Substitutions in a nanobody designed against an AIG2-like protein

The target is a gamma-glutamylcyclotransferase AIG2-like domain-containing protein from Nitrobacteraceae.

Target sequence: MTERLFVYGTLRRGSRHPWAAKLAASATCLGEARYNGRLYRITHYPGVVPSTQPDEWAYGDVFELRDPEILTALDAYEGCGPDDAEPTQYLRKLQKMTLADGTVVEAWMYVYNWSLENRERIKSGRFDEVES

Starting nanobody, numbered sequentially along the chain: EVQLLESGGGLVQPGGSLRLSCAASGFTFSFFDMSWVRQAPGKGPEWVSGINYKGDTTYYAASVKGRFTISRDNSKNTLYLQMNSLRAEDTAVYYCARGIDHLNAEYLRPRGQGTLVTVSS

The two are predicted to dock like this:
């Protein structure tokens, strides 16, 4: 019933992207979580894919959504809405991640779906926005 | 519905300049990163340049760096490409697309007809 969203890049708290502010205004942040995945730099934004290695983590924030209809607009923003041809850049998938207190929660996340060939892996699992 | 309308192409001599425009509608333009992509006859799409949503970070393919300048005016929902020092190999149909993943240019798909640039003596 309650919808949650895990965000690991330009939608995290403190991001300057206007969608980050819109998300924060319409949701309750449950805090930082980690996802068993590999984080890559695409350009000024990242992508995460699932990992088969248990010690690989991507870090982000989990939001509890007050109005799940925001996901329709976010799907369009993330390139996986109804106007986007397959294969879409991201796929929105329900995944499990672990909050700072050890609690495992389910949340939606945008899993990267295009090629990661020649992209930089960010081994720290933490994406930093580049100042211009 | 998402619409992108390209304009500003034409016939120019080598060394000349053109300024392309892309008028956007049907989405919140200022939320999206944008690219210019070109396709020459008989070739696949080639990513040319990209710009982030607020216009302060730009990217260029090596073949155009130093000659082309991407910009945007979010108040007018318009993307631009200033092309200087044009060469014959710049001849192509140019279109704009949402996104800037230059290593996956085949997925930066046209939404309009594009605008033809012909560089010829």
């Amino acid at each position: 019933m309650t919808e949650r969203l895990f965000v690991y890049g330009t939608l995290r708290r403190g991001s300057r992207h206007p969608w980050a502010a819109k998300l924060a205004a319409s949701a309750t942040c449950l805090g930082e979580a980690r996802y068993n995945g590999r984080l890559y730099r695409i350009t000024h934004y990242p992508g995460v894919v699932p990992s088969t290695q248990p010690d690989e983590w991507a870090y982000g924030d989990v939001f509890e959504l007050r109005d799940p209809e925001i996901l329709t607009a976010l799907d369009a923003y993330e390139g996986c809405g109804p106007d986007d041809a397959e294969p879409t850049q991201y796929l929105r998938k329900l995944q499990k991640m672990t909050l700072a207190d050890g609690t495992v929660v389910e949340a939606w996340m945008y899993v990267y779906n295009w090629s990661l060939e020649n992209r930089e892996r960010i081994k720290s699992g933490r994406f930093d926005e580049v100042e211009s | 519905e998402v619409q992108l309308l390209e304009s500003g192409g034409g016939l120019v001599q080598p060394g000349g300049s053109l300024r392309l425009s892309c008028a956007a509608s049907g989405f919140t333009f200022s939320f999206f990163d944008m690219s210019w992509v070109r396709q020459a006859p008989g070739k696949g799409p080639e990513w040319v340049s990209g710009i982030n949503y607020k216009g302060d970070t730009t990217y260029y393919a090596a073949s155009v760096k130093g000659r082309f300048t991407i910009s945007r005016d979010n108040s007018k929902n318009t993307l631009y490409l200033q092309m200087n020092s044009l060469r014959a190999e710049d001849t192509a149909v140019y279109y704009c697309a949402r996104g800037i993943d230059h290593l996956n240019a085949e997925y930066l798909r046209p939404r309009g007809q594009g605008t033809l640039v012909t560089v010829s003596s």

All the structures and outcomes here are computed predictions, and none has been checked in the lab.

The first round makes the substitution D33F in the nanobody's CDR1, where Asp33 lies against the target's His44 and hydrogen-bonds to it. The variant is predicted to bind worse, so the parent sequence stays as it is. Its placement on the target is uncertain, but phenylalanine's side chain cannot form that hydrogen bond, which is a likely cost.

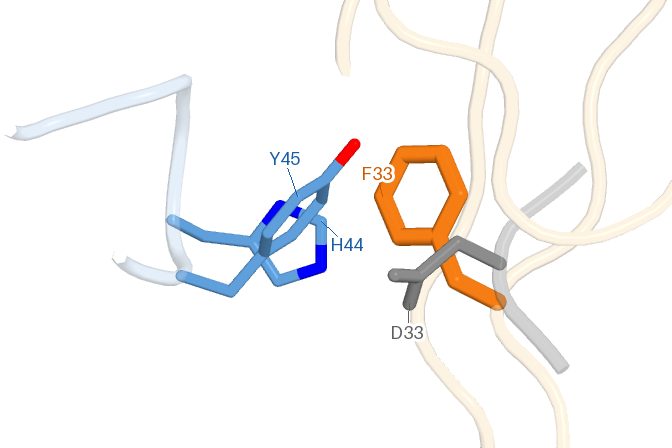
D33F beside target His44 and Tyr45, with the old side chain in gray, the new one in orange and target residues in blue. Throughout, dashed lines are the polar contacts of just the one model drawn; the text goes by what most predictions agree on, which may be fewer bonds.

Next is Y53L in CDR2, where the tyrosine rests against target His17 and Pro18. Predicted binding is worse, and Tyr53 stays. The leucine's contacts cannot be read reliably. Aromatic rings often stack well on proline and histidine, and a branched side chain may be a poor substitute.

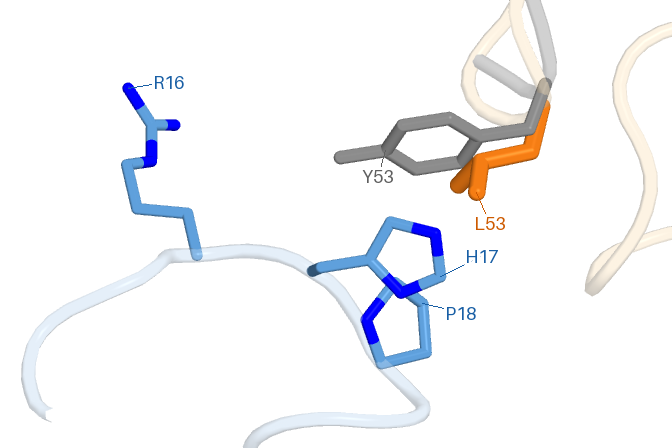
Y53L with target Arg16, His17 and Pro18.

F32A trims a CDR1 phenylalanine that leans on Ala76 and Tyr77 in a target helix. This version is predicted to bind worse and is dropped. It has no dependable modelled position, though removing the ring probably leaves a gap against the helix.

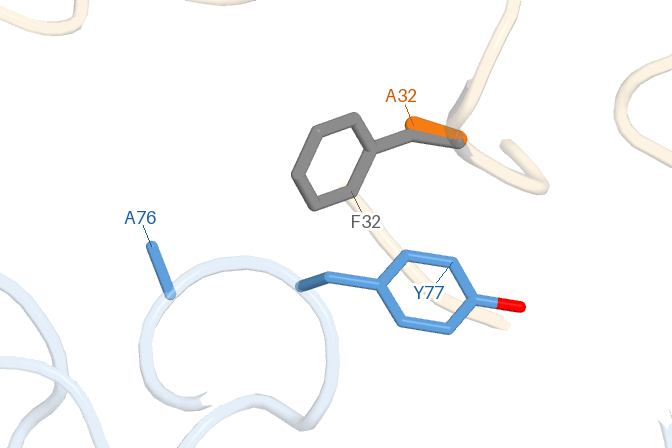
F32A overlaid on the parent's pose, near target Ala76 and Tyr77.

Y53I returns to the tyrosine that covers target His17 and Pro18. The prediction is for worse binding than the parent sequence, with no clear bound arrangement. Isoleucine and leucine are both hydrophobic, so greasiness alone seems unable to replace tyrosine here.

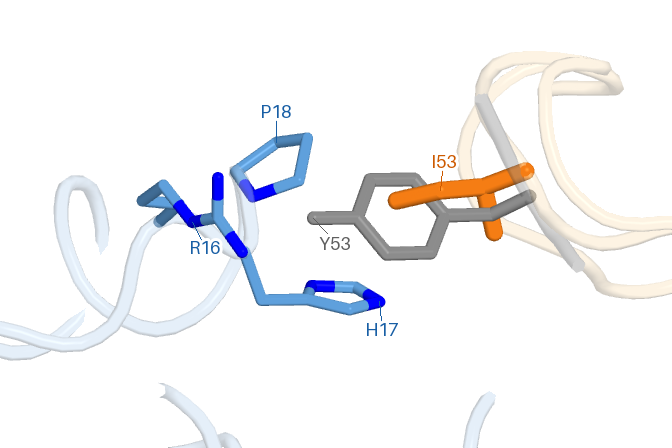
Y53I next to target Arg16, His17 and Pro18.

In CDR3, D101F replaces an aspartate that touches target Ile42 and Trp114, hydrogen-bonds to Tyr112 and forms a salt bridge with Arg119. The result is predicted to bind worse, and Asp101 is kept. Where the ring would sit is unclear, but it can supply neither polar interaction, which plausibly explains the loss.

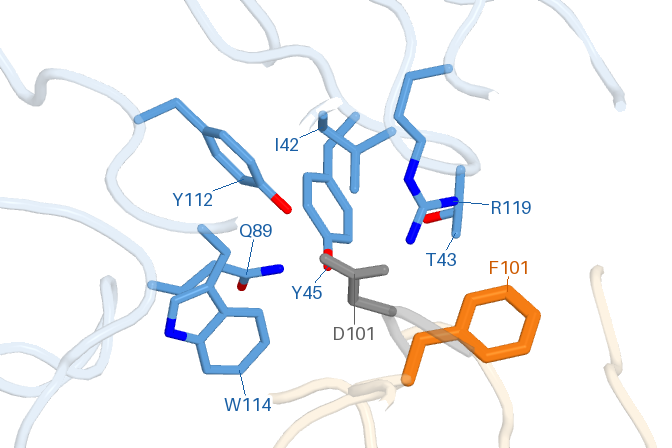
D101F among target Ile42, Thr43, Tyr45, Gln89, Tyr112, Trp114 and Arg119.

R98E reverses the charge of a CDR3 arginine that forms a salt bridge with target Asp84. Modelled binding gets worse, so the arginine remains. The variant cannot be placed with confidence; presumably an attraction to Asp84 has become a repulsion.

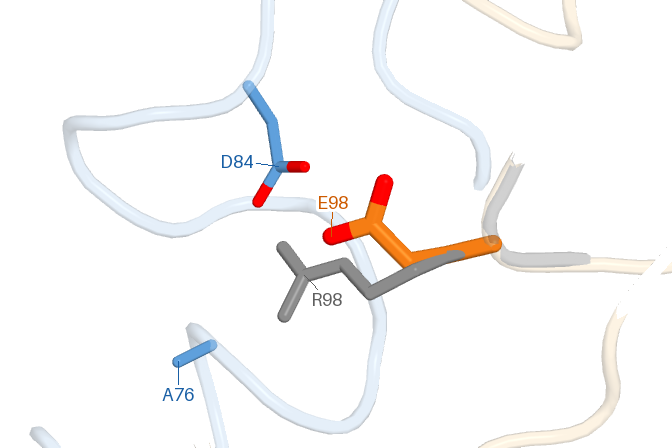
R98E superimposed on the parent's pose, with target Ala76 and Asp84.

The following round tries Y59L, at a CDR2 tyrosine that only grazes target Thr43 and His44. It is predicted to bind about as well as the parent sequence and is not adopted. Leucine still brushes Thr43, while nanobody Phe31, Ile100 and Asn104 pick up contacts with target His17, Tyr45 and Ser115, respectively. These bring no net benefit, and position 59 appears to contribute little in this setting.

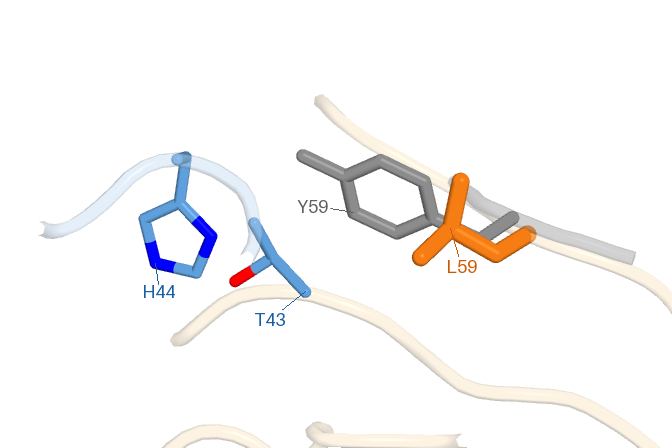
Y59L alongside target Thr43 and His44.

N104Q lengthens a CDR3 asparagine that sits against target Trp114 and hydrogen-bonds to the backbone of Ser115. With glutamine, the nanobody is predicted to bind worse, and the substitution is discarded. No trustworthy pose emerges. Since the amide is retained, the extra carbon may simply push it out of position.

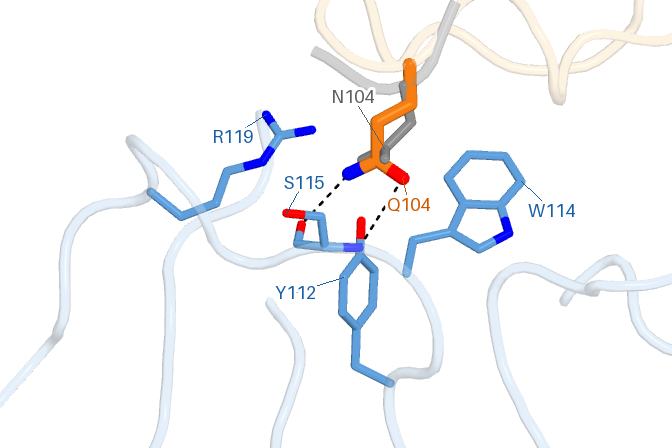
N104Q with target Tyr112, Trp114, Ser115 and Arg119.

F31Y adds a hydroxyl to a CDR1 ring that nestles against Pro18, Trp19 and Lys22 of a target helix, while its backbone hydrogen-bonds to His17. Predicted binding is essentially unchanged, so Phe31 stays. Tyrosine keeps those contacts and adds a hydrogen bond to Lys22, and nanobody Asn104 settles against target Ser115. The ring probably does the work, with the new bond worth little more than one to water.

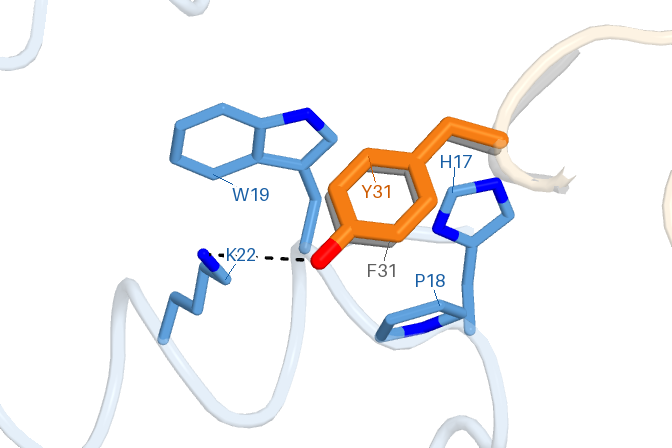
F31Y against target His17, Pro18, Trp19 and Lys22.

F32I puts a branched side chain in place of the ring that meets target Ala76 and Tyr77. This variant is predicted to bind worse and is set aside, its contacts unresolved. Taken with the alanine result, it suggests that the site needs phenylalanine's size or flat shape.

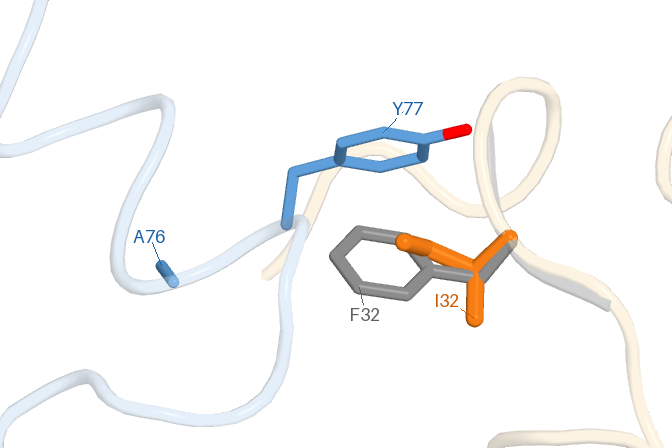
F32I laid over the parent's pose, beside target Ala76 and Tyr77.

Y53D brings a negative charge to the position facing target His17 and Pro18. Binding is predicted to be worse, and the parent sequence stands. The pose is again doubtful, but leucine, isoleucine and aspartate all lack tyrosine's broad aromatic face, the simplest explanation for their shared outcome.

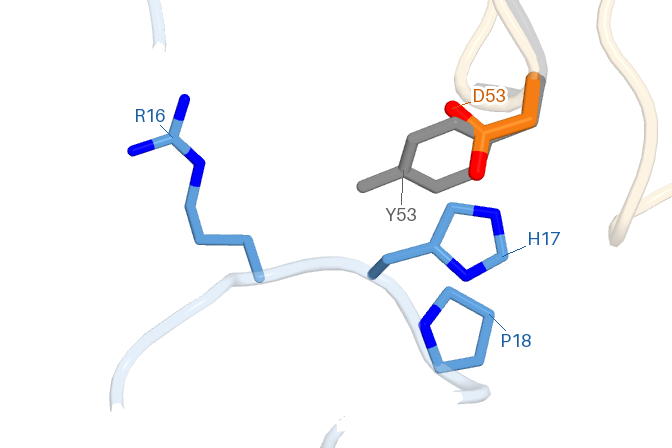
Y53D overlaid on the parent's pose, with target Arg16, His17 and Pro18.

D56Y swaps a CDR2 aspartate that lightly touches target Ser132. The predicted effect is neutral, and Asp56 is retained. The tyrosine finds no lasting partner, and nanobody Ile100 loses its contact with target Thr43. The added bulk seems to have nothing to rest on.

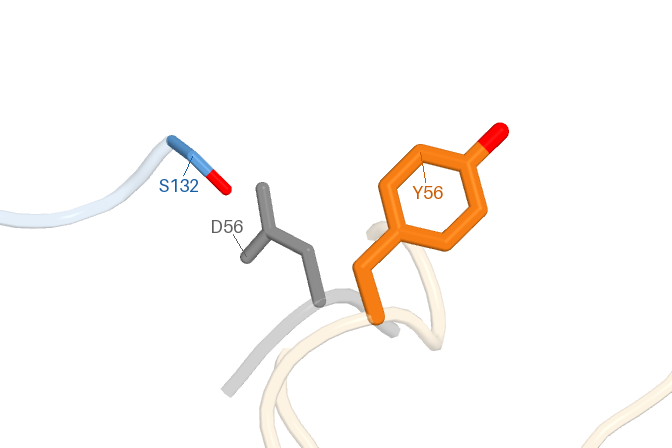
D56Y near target Ser132.

Y107V shrinks a CDR3 tyrosine lying against target Pro87 and Trp114. The valine version is predicted to bind worse and goes no further. Its geometry is uncertain, though valine is probably too short to span those target rings.

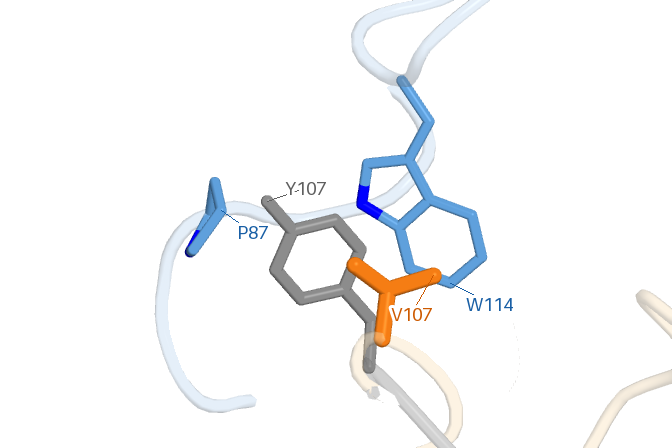
Y107V with target Pro87 and Trp114.

Also in CDR3, L103P replaces a leucine in contact with target Asn118 and Arg119. Worse binding is predicted, so Leu103 stays. Without a reliable structure the cause is open: proline could lose the side-chain contact, distort the loop by restricting its backbone, or both.

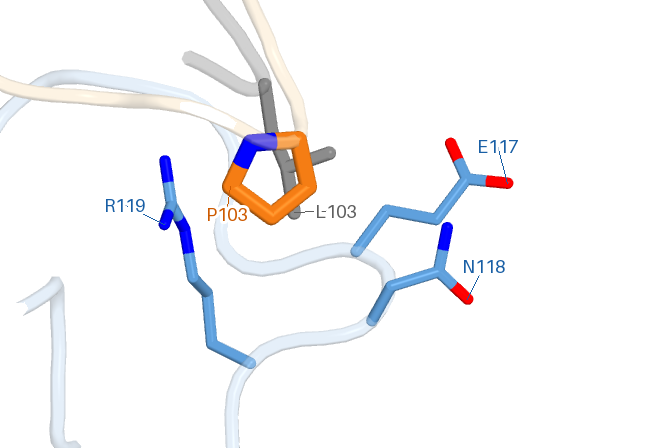
L103P beside target Glu117, Asn118 and Arg119.

N52D turns a CDR2 amide that skims target His44 into an acid. Predicted binding holds level, and the parent sequence is kept. Aspartate touches His44 just as lightly, while nanobody Phe31 gains a contact with target His17. Such a loose contact apparently tolerates either of these similarly shaped residues.

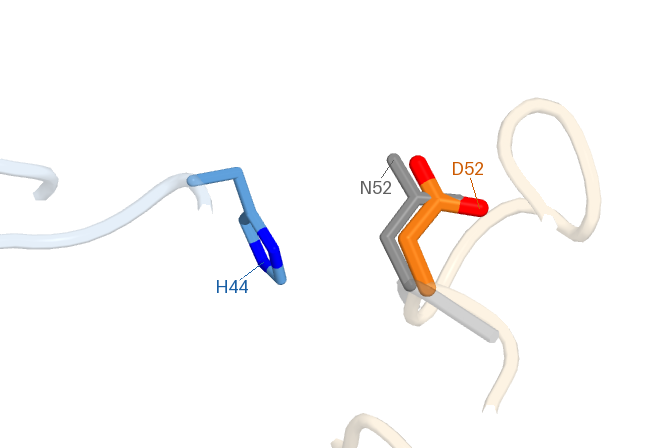
N52D next to target His44.

T57I changes a CDR2 threonine that makes only glancing contact with target Ser132. This variant is predicted to bind far better and becomes the parent sequence. Isoleucine fits against target His44 and Val130. Nearby, nanobody Tyr59 now rests on target Thr43 and hydrogen-bonds to the backbone of His44. The larger hydrophobic side chain likely fills space that threonine leaves open and helps seat this stretch of CDR2.

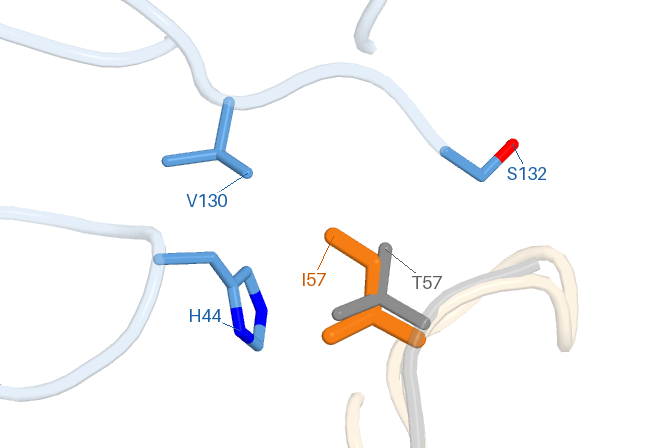
T57I with target His44, Val130 and Ser132.

On that background, H102E replaces a CDR3 histidine that just reaches target Thr43 and Arg119. The prediction is for much better binding, and the substitution joins T57I in the parent sequence. Glu102 forms a salt bridge with Arg119, which already pairs with nanobody Asp101. Turning a marginal contact into a charge pair probably accounts for the gain.

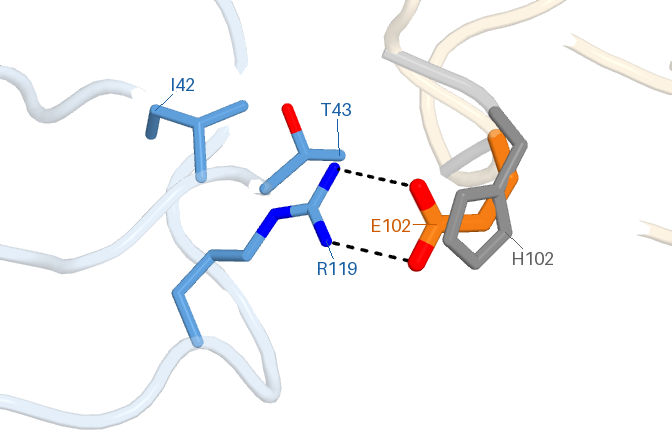
H102E among target Ile42, Thr43 and Arg119.

K54D flips the charge of a CDR2 lysine that sits close to the target's Arg16, which is also positive. The nanobody is predicted to bind better, and the substitution is kept. Asp54 forms a salt bridge with Arg16, and nanobody Asp56 now does too. The benefit likely comes from exchanging repulsion for attraction.

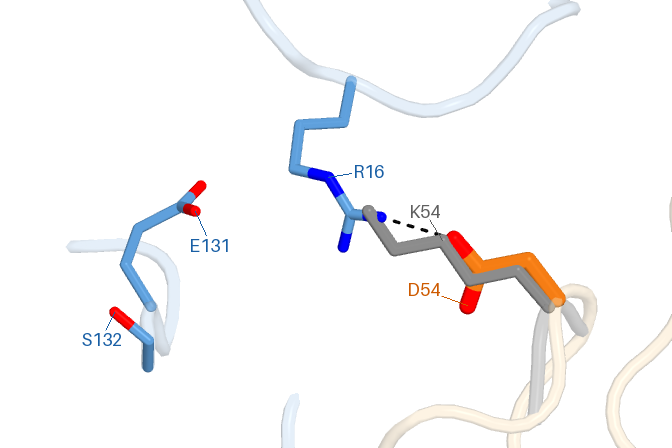
K54D with target Arg16, Glu131 and Ser132.

The best design of the series carries T57I, H102E and K54D. It is predicted to bind far better than the starting nanobody, and its interface is modelled with confidence.

Final sequence: EVQLLESGGGLVQPGGSLRLSCAASGFTFSFFDMSWVRQAPGKGPEWVSGINYDGDITYYAASVKGRFTISRDNSKNTLYLQMNSLRAEDTAVYYCARGIDELNAEYLRPRGQGTLVTVSS

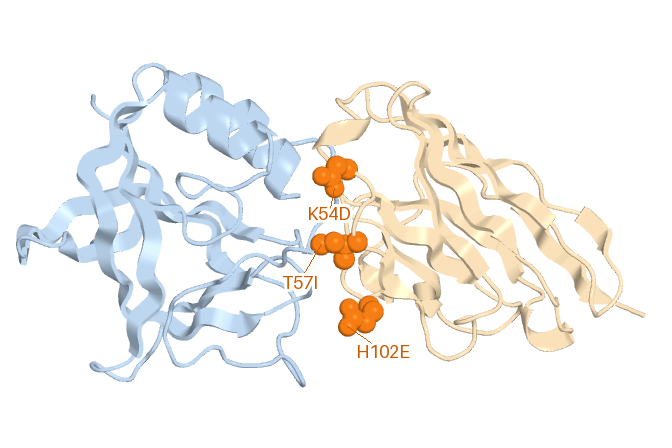
The whole final complex, with the target in pale blue, the nanobody in pale orange and the side chains that differ from the start as orange spheres.

Against this target, the predictions favor a binder that matches the local charges. That means acids at nanobody positions 54 and 56 for target Arg16, acids at 101 and 102 for target Arg119, and arginine at 98 for target Asp84. They also favor hydrophobic isoleucine at 57 against target His44, with the nanobody's Tyr59 engaging the same loop.

Aromatic rings appear to carry much of the remaining interface: phenylalanine or tyrosine at 31 and tyrosine at 53 around target Pro18, phenylalanine at 32 against target Ala76 and Tyr77, and tyrosine at 107 against target Pro87 and Trp114. Short hydrogen-bonding side chains are preferred at 33 and 104, as aspartate and asparagine, and leucine is preferred over proline at 103.

The predictions argue against trading the rings at 32, 53 and 107 for smaller side chains, replacing well-paired aspartates with hydrophobic bulk, lengthening Asn104, and putting like charges next to the target's Arg16 or Asp84.